# Tuning a nanobody against a bacterial ferredoxin domain

The target is a bacterial 4Fe-4S ferredoxin-type domain-containing protein, and the sequence used here may be just one domain of it.

Target sequence: MAKGRVTIDREQCKGCSNCISVCPTKILYLDKENMNSWGYYPAAITDMEKCIGCANCAMMCPDICITVERLDKEEGK

The binder is a 122-residue nanobody (VHH), numbered sequentially rather than by an antibody scheme.

Starting design: QVQLVESGGGLVQAGGSLRLSCAASGRTDSINSMGWFRQAPGKERDIVAAIMFAFDMIYYADSVKGRFTISRDNAKNTVYLQMNSLKPEDTAVYYCNALGFDDEHYESYHSWGQGTQVTVSS

Modelled complex:
């Protein structure tokens, strides 16, 4: 069961690949089959169930197009 | 939520150094990572350096590797950017950024400082 859910605003993504390089479970890739309306191949997710909710991808995105939701929030210990 | 206050910018000649500081206040226990972006006139904003707390991972943009060092003081929720061997191409507004998770929906969110100008003259 995934510990996080990653949402990508595909129309804002310029395909810089920063998010891919920092994902520890390597579930992000550039979607070279589906160009956005600006001519970029945006980031996409292949296997969400492996997401650990670290949000490294969101931090690295200069276009602020990535949101991470934690699905199994730990108690405040 | 989280407030960020940058300091340390200014005018410096090429080859010089500056140290930027970013102090976080408010809901600082929600912060997951902190870093620096910059935006030069007529250019898009881009990442400079970041500290990702989950794996104690540090990132540097290729253009600043070996010249800039990011560090943090956990006790004070403060992140520093030591900028050495400055070049005119480093001229930009530098923005501190923190990424945290809200308590209501557990979604990531960014908090931004107002920016500090760094100008490197030739």
């Amino acid at each position: 069961m995934a510990k996080g859910r990653v949402t990508i605003d595909r129309e804002q993504c310029k395909g810089c690949s920063n998010c891919i390089s920092v994902c520890p479970t390597k579930i992000l890739y550039l979607d070279k089959e589906n160009m956005n309306s600006w001519g970029y191949y945006p980031a996409a997710i292949t296997d969400m169930e492996k997401c650990i909710g670290c949000a490294n991808c969101a931090m690295m995105c200069p276009d602020i197009c990535i949101t991470v939701e934690r699905l199994d929030k730990e108690e405040g210990k | 939520q989280v407030q960020l206050v940058e300091s340390g910018g200014g005018l410096v000649q090429a080859g010089g150094s500056l140290r930027l500081s970013c102090a976080a206040s408010g809901r600082t226990d929600s912060i997951n990572s902190m870093g620096w972006f910059r935006q030069a006139p007529g250019k898009e904003r881009d990442i400079v350096a970041a500290i990702m707390f989950a794996f104690d991972m540090i990132y540097y943009a290729d253009s600043v590797k070996g010249r800039f060092t990011i560090s943090r003081d956990n006790a004070k929720n403060t992140v520093y950017l030591q900028m050495n061997s400055l070049k005119p191409e480093d001229t930009a507004v530098y923005y501190c950024n923190a990424l945290g998770f809200d308590d209501e929906h557990y979604e990531s969110y960014h908090s931004w400082g107002q920016g500090t100008q760094v100008t490197v003259s030739s």

The site on the target takes in helical residues Val22, Asn56, Ala58, Met59 and Met60, a strand from Thr67 to Arg70, and loop residues including Pro24, Cys54, Ala55, Pro62 and Ile64. All structures and outcomes here are computed, not measured. In each round, a script makes substitutions in the best design so far, and the variant is compared with that design.

## Round 1: S33L/S108A

The binder's Ser33, in CDR1, rests against the target's Met59. Ser108, in CDR3, lies along the target's Val68 and hydrogen bonds to its backbone through both main chain and side chain.

The variant scores far below the starting design. The model cannot place it confidently, so there are no new contacts to read. Leucine may crowd Met59, but the two substitutions cannot be separated.

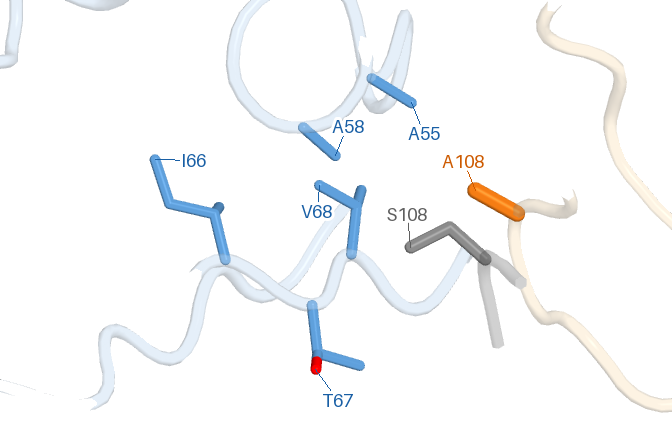
S108A near the target's Ala55, Ala58 and Val68, with the old side chain gray, the new one orange and target residues blue. The close-ups each come from a single predicted structure, whose polar contacts are dashed; the text follows the consensus of the predictions, so the two can differ.

## Round 2: Y106H/H110Q

Both positions are in CDR3. Tyr106 shares a backbone hydrogen bond with the target's Arg70 and touches Lys73. His110 hydrogen bonds to the backbone of the target's Ala58 and leans on Ile64.

By the model, this variant is much less likely to bind, and it has no reliable pose. Flexible glutamine may be a poor stand-in for a ring that both packs and hydrogen bonds, though Y106H could also be responsible.

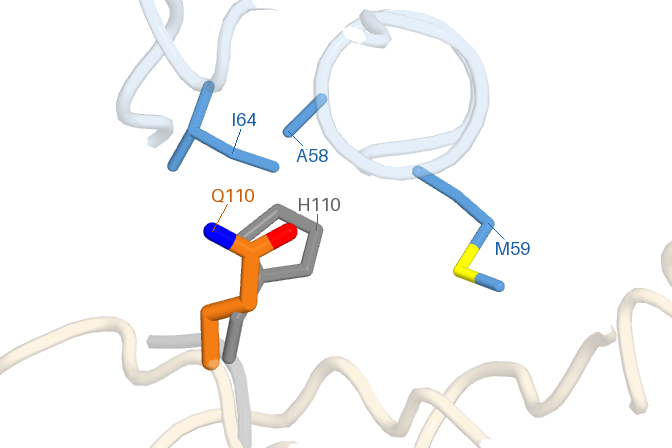
H110Q, laid onto the earlier design's pose, with the target's Ala58, Met59 and Ile64.

## Round 3: E107R/S108F

In CDR3, Glu107 sits against the target's Glu69, putting like charges close together. Its neighbor Ser108 is hydrogen bonded to the target's Val68.

Predicted affinity rises, and this becomes the best design so far. Arg107 forms a salt bridge with Glu69. Phe108 gives up the serine's side-chain hydrogen bond but keeps the backbone one, and covers the target's Ala55, Val68 and Arg70. The binder's Phe101 lets go of Ala55 and Val68, while its Leu99 picks up Ala55. Relieving repulsion and burying nonpolar surface are both plausible gains, in unknown proportions.

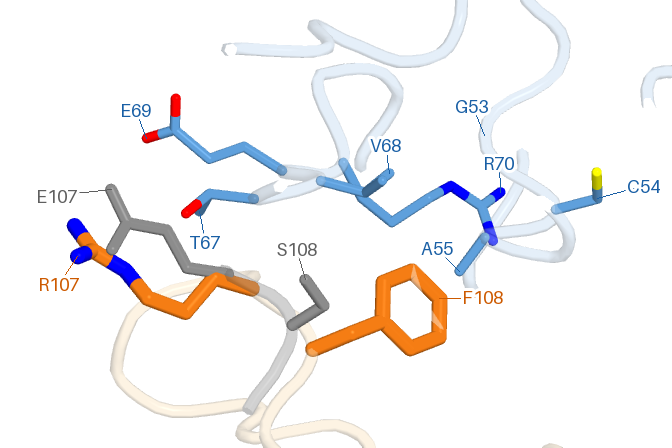
E107R/S108F with the target's Ala55, Val68, Glu69 and Arg70.

## Round 4: M52F/Y106Q

Met52, in CDR2, touches the target's Val22, Asn56 and Met60. Tyr106 has its backbone hydrogen bond to the target's Arg70 and its contact with Lys73.

This pair is expected to make a stronger binder and is carried forward. Phe52 keeps the methionine's partners and adds the target's Met59. Gln106 holds the backbone bond but loses Lys73, and Arg107 now reaches the target's Thr67. A broad, rigid ring may suit the methionine-rich patch, although this round alone cannot assign the credit.

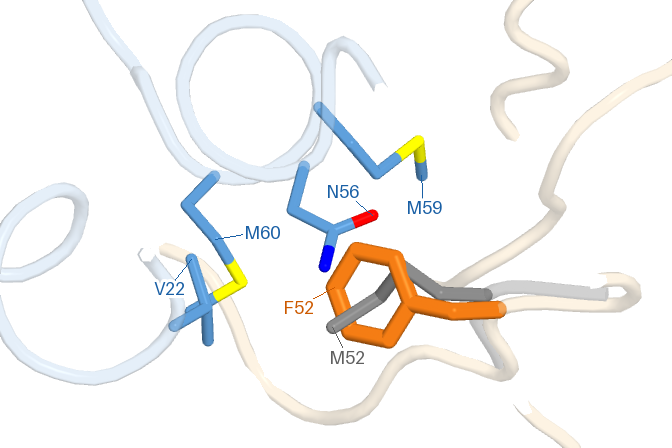
M52F with the target's Val22, Asn56, Met59 and Met60.

## Round 5: Y59R

The binder's Tyr59, in CDR2, lies against the target's Met60.

The variant scores above the best design so far and replaces it. Arg59 touches both Met60 and Val22 on the target, with no salt bridge, so the benefit may come from the reach of its long side chain. The gain comes despite the binder's Phe55 losing the target's Ile52 and His110 losing Met59.

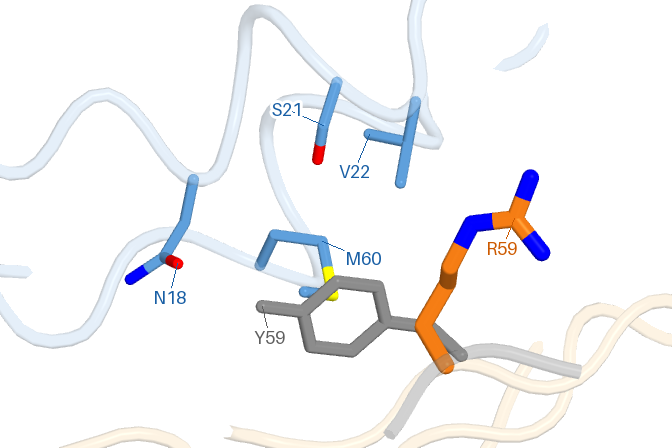
Y59R with the target's Asn18, Ser21, Val22 and Met60.

## Round 6: S33T/D103E

Ser33 touches the target's Met59, while Asp103, in CDR3, has no lasting contact with the target.

Predicted affinity falls, and neither substitution is kept. Thr33 still touches Met59, and Glu103 stays clear of the target. Among several shifts elsewhere, the binder's Leu99 loses the target's Ala58 and Phe37 loses Cys61. Threonine's extra methyl group may disturb the local fit, but it is not tested alone.

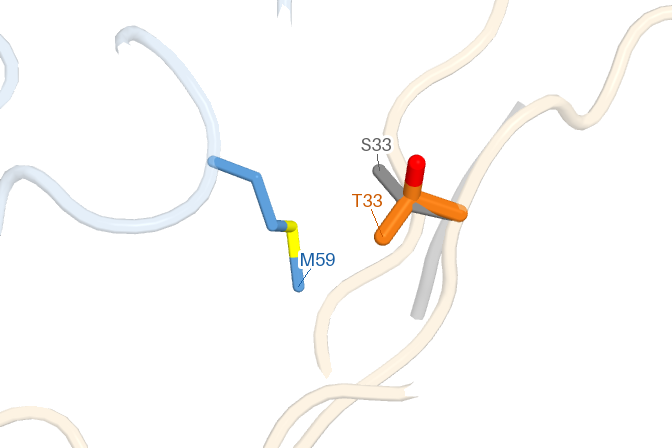
S33T beside the target's Met59.

## Round 7: G100A/F101L

In CDR3, Gly100 makes no consistent target contact, and Phe101 rests on the target's Arg70.

The variant scores level with the best design so far, which stays in place. Ala100 finds no partner, and Leu101 takes over the Arg70 contact. A few contacts appear elsewhere, including the intermittent salt bridge from Arg107 to the target's Glu69, without a net gain.

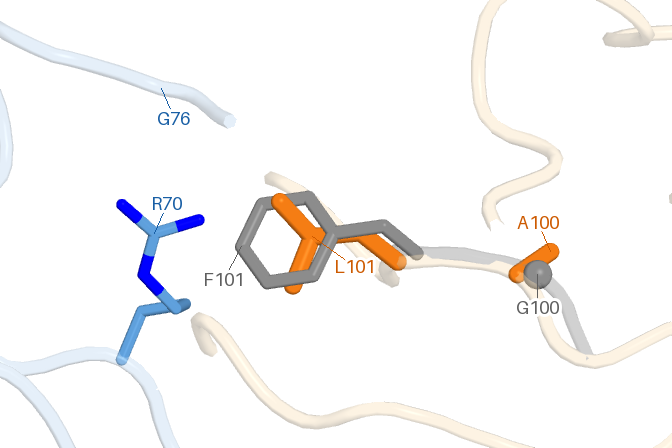
G100A/F101L with the target's Arg70 and Gly76.

## Round 8: F101L

This time Phe101, the binder residue lying on the target's Arg70, is changed alone.

Predicted affinity holds steady, and the substitution is not adopted. Leucine again touches Arg70, suggesting that this contact does not need an aromatic ring.

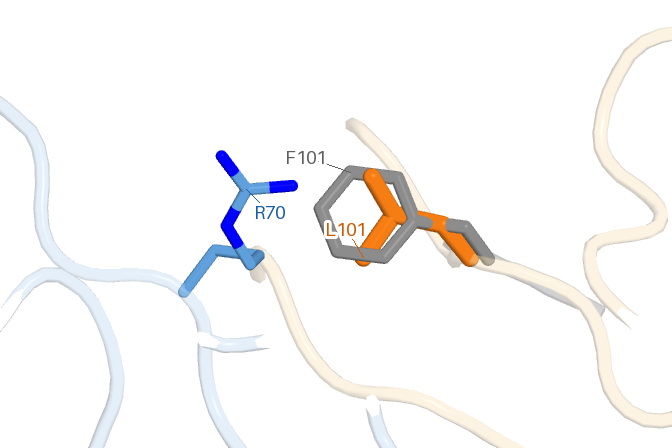
F101L beside the target's Arg70.

## Round 9: F55Y/F101L

Phe55, in CDR2, touches the target's Pro24, Cys54 and Asn56, and Phe101 touches its Arg70.

The model finds this variant about as likely to bind, so it is set aside. Leu101 stays on Arg70, but Tyr55 has no persistent contact. Either Phe55's contacts matter little, or gains elsewhere, such as Gln106 settling against the target's Arg70, offset their loss.

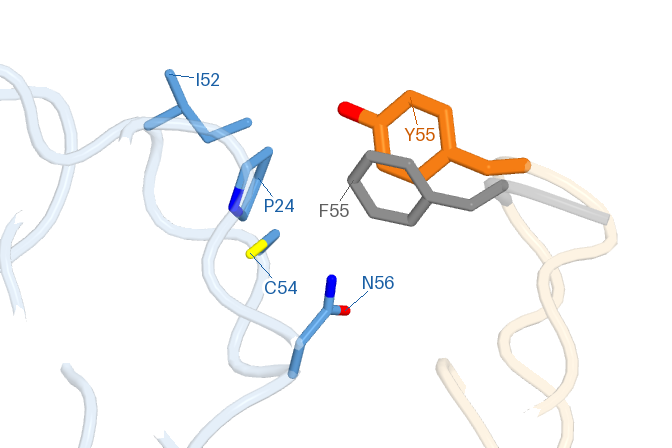
F55Y with the target's Pro24, Ile52, Cys54 and Asn56.

## Round 10: F52Y/L99M

Phe52 sits on the target's Asn56, Met59 and Met60. Leu99, in CDR3, meets the same stretch at Ala55, Ala58 and Met59.

The result is expected to be a far weaker binder and is dropped. No dependable pose emerges. A hydroxyl could be costly among the methionines, or an unbranched chain could fit poorly where leucine sat. Either or both may be at work.

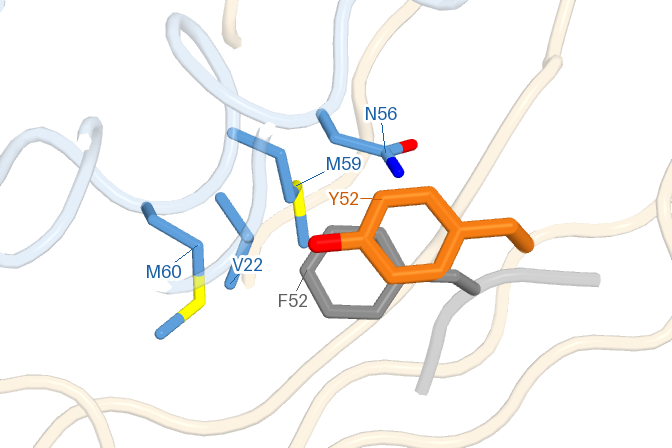
F52Y with the target's Val22, Asn56, Met59 and Met60.

## Round 11: L99Y

The only change is to Leu99, which nestles against the target's Ala55, Ala58 and Met59.

Predicted affinity falls sharply, so leucine stays. The model no longer settles on a pose, and here a single substitution is responsible. The likely reading is that this nonpolar spot depends on shape and cannot accommodate a long, polar-tipped ring.

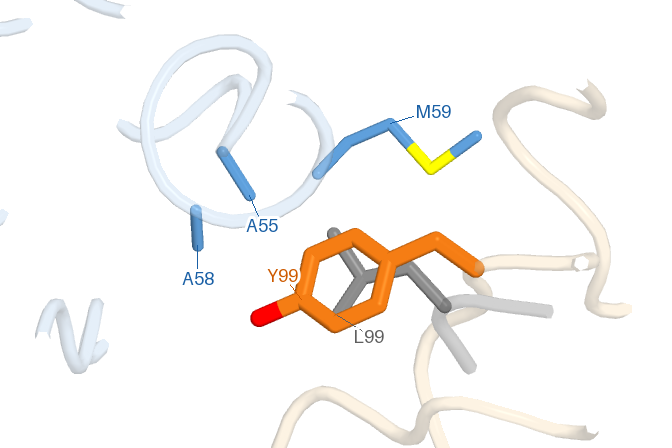
L99Y with the target's Ala55, Ala58 and Met59.

## Round 12: S33W/L99I

Ser33 and Leu99 both touch the target's Met59, and Leu99 also covers Ala55 and Ala58.

This variant scores far below the best design so far and is discarded. Its placement is too uncertain to give contacts. Tryptophan adds a great deal of bulk, and isoleucine branches closer to the backbone than leucine, so either could spoil the fit around Met59.

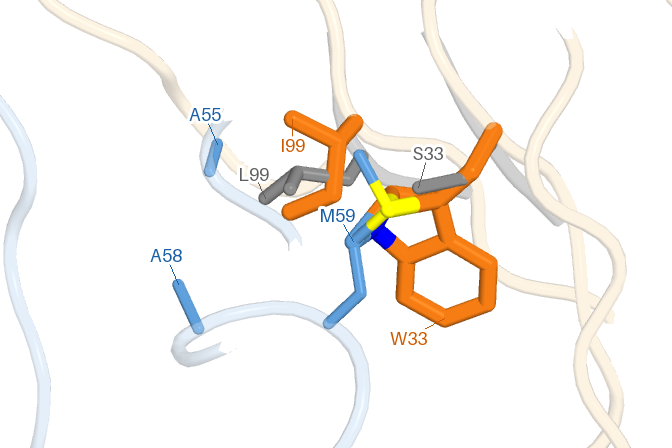
S33W/L99I with the target's Ala55, Ala58 and Met59.

## Round 13: S33G/F52S

Ser33 lies against the target's Met59, and Phe52 spans Asn56, Met59 and Met60.

Binding is less likely, by the model, and the pair is not kept. Gly33 only grazes Met59. Ser52 hydrogen bonds to Asn56 and still touches Met59, but loses Met60. The binder's Phe37 and Asn97 also come away from Met59. The new hydrogen bond and a few added contacts elsewhere apparently cannot make up for thinner packing on the methionines.

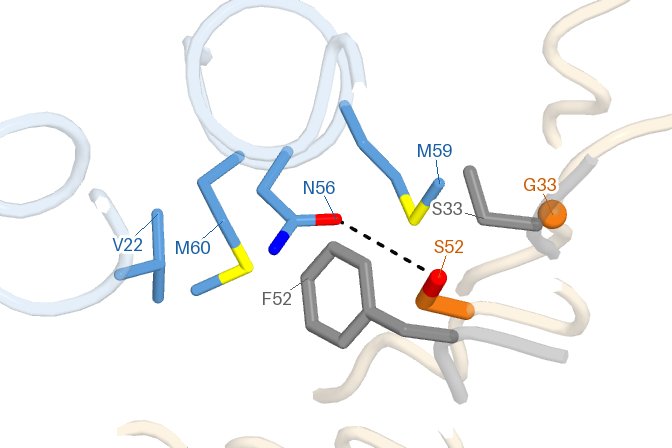
S33G/F52S with the target's Val22, Asn56, Met59 and Met60.

## Round 14: G100A

Gly100, which has no regular partner on the target, is now substituted alone.

The variant scores about the same, and glycine is retained. Ala100 makes no steady contact either, so the loop seems to tolerate a methyl group without profiting from it.

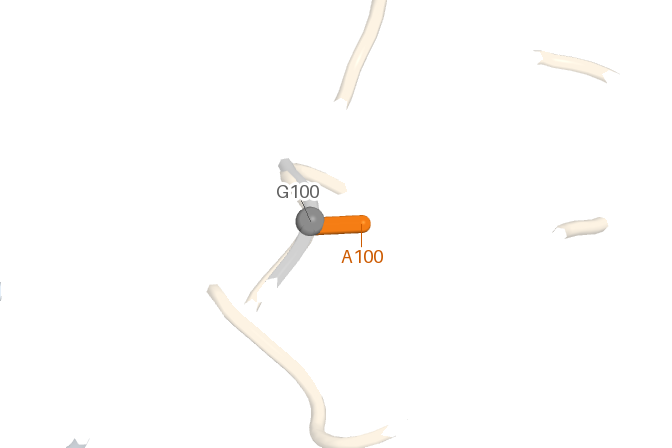
G100A, with no target residue close enough to be drawn.

## Round 15: F55Y

Phe55, which contacts the target's Pro24, Cys54 and Asn56, gains a hydroxyl with no accompanying substitution.

Predicted affinity is essentially unchanged, and the best design so far stands. Tyr55 again lacks steady contacts, this time with no gains elsewhere. That suggests Phe55's packing contributes little.

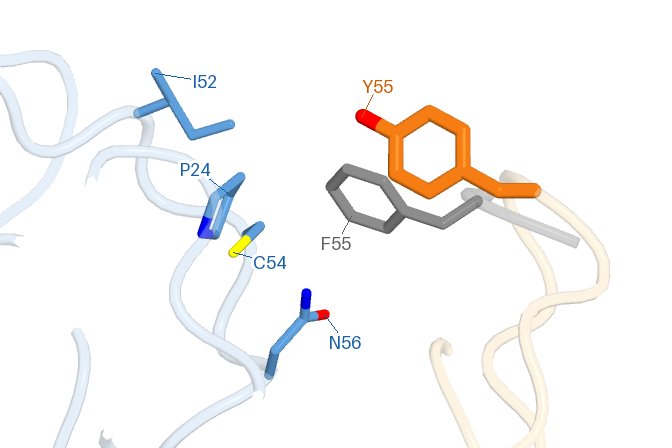
F55Y with the target's Pro24, Ile52, Cys54 and Asn56.

## Round 16: Q106Y

Gln106 holds the target's Arg70 through a backbone hydrogen bond. This substitution restores the starting residue.

The variant is expected to be neither a stronger nor a weaker binder, so glutamine remains. Tyr106 keeps the backbone bond and touches the target's Lys73 and Glu74, while Arg107 loses Thr67. The extra contacts seem to add little, which points to M52F as the likelier source of the gain in round 4.

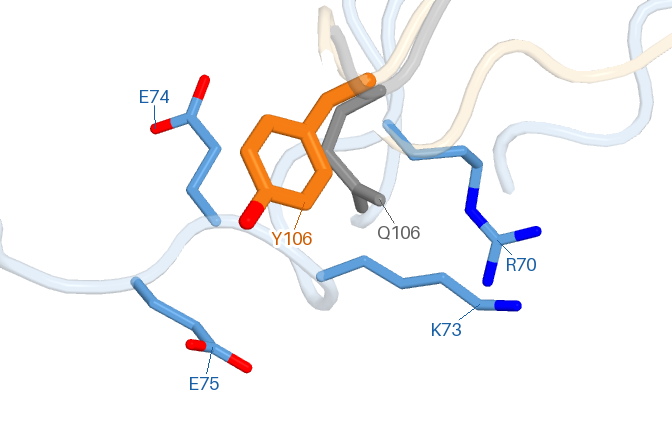
Q106Y with the target's Arg70, Lys73, Glu74 and Glu75.

## The final design

The best design overall is the one from round 5, carrying M52F/Y59R/Y106Q/E107R/S108F. It scores far above the start, and its predicted interface is confident.

Final design: QVQLVESGGGLVQAGGSLRLSCAASGRTDSINSMGWFRQAPGKERDIVAAIFFAFDMIRYADSVKGRFTISRDNAKNTVYLQMNSLKPEDTAVYYCNALGFDDEHQRFYHSWGQGTQVTVSS

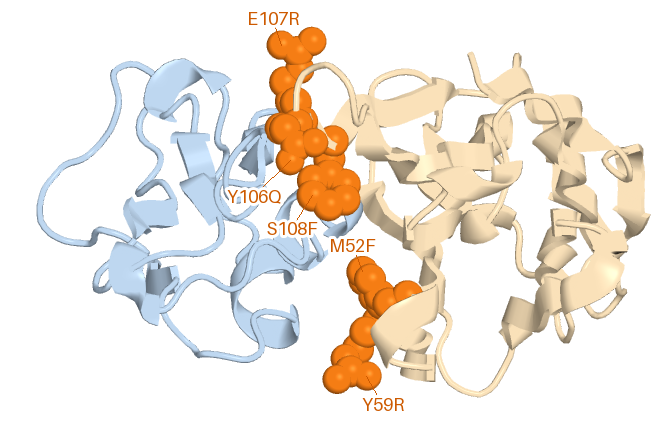
The whole final complex, with the target pale blue, the binder pale orange and side chains that differ from the start as orange spheres.

## What this target wants from a binder

The predictions favor close nonpolar packing around the target's Met59 and Met60. On the binder, that means leucine at 99, phenylalanine at 52 and a far-reaching arginine at 59, with framework residues Phe37 and Ile47 alongside. Serine looks safest at 33, since every variant changing it scores lower, though each also carries another substitution.

Along the target's strand, the favored CDR3 makes backbone hydrogen bonds from positions 106 and 108 to Arg70 and Val68. It pairs an aromatic side chain at 108 with arginine at 107, opposite Glu69. His110 and Trp112 cover the target's Ile64, and the one variant that replaces His110, together with Tyr106, fares badly.

The binder's positions 55, 100, 101 and 106 accept the substitutions tested singly, with no predicted gain. The predictions argue most clearly against tyrosine at 99. More tentatively, they advise against other replacements for Leu99, a hydroxyl-bearing side chain at 52, added bulk at 33 and a negative charge facing the target's Glu69.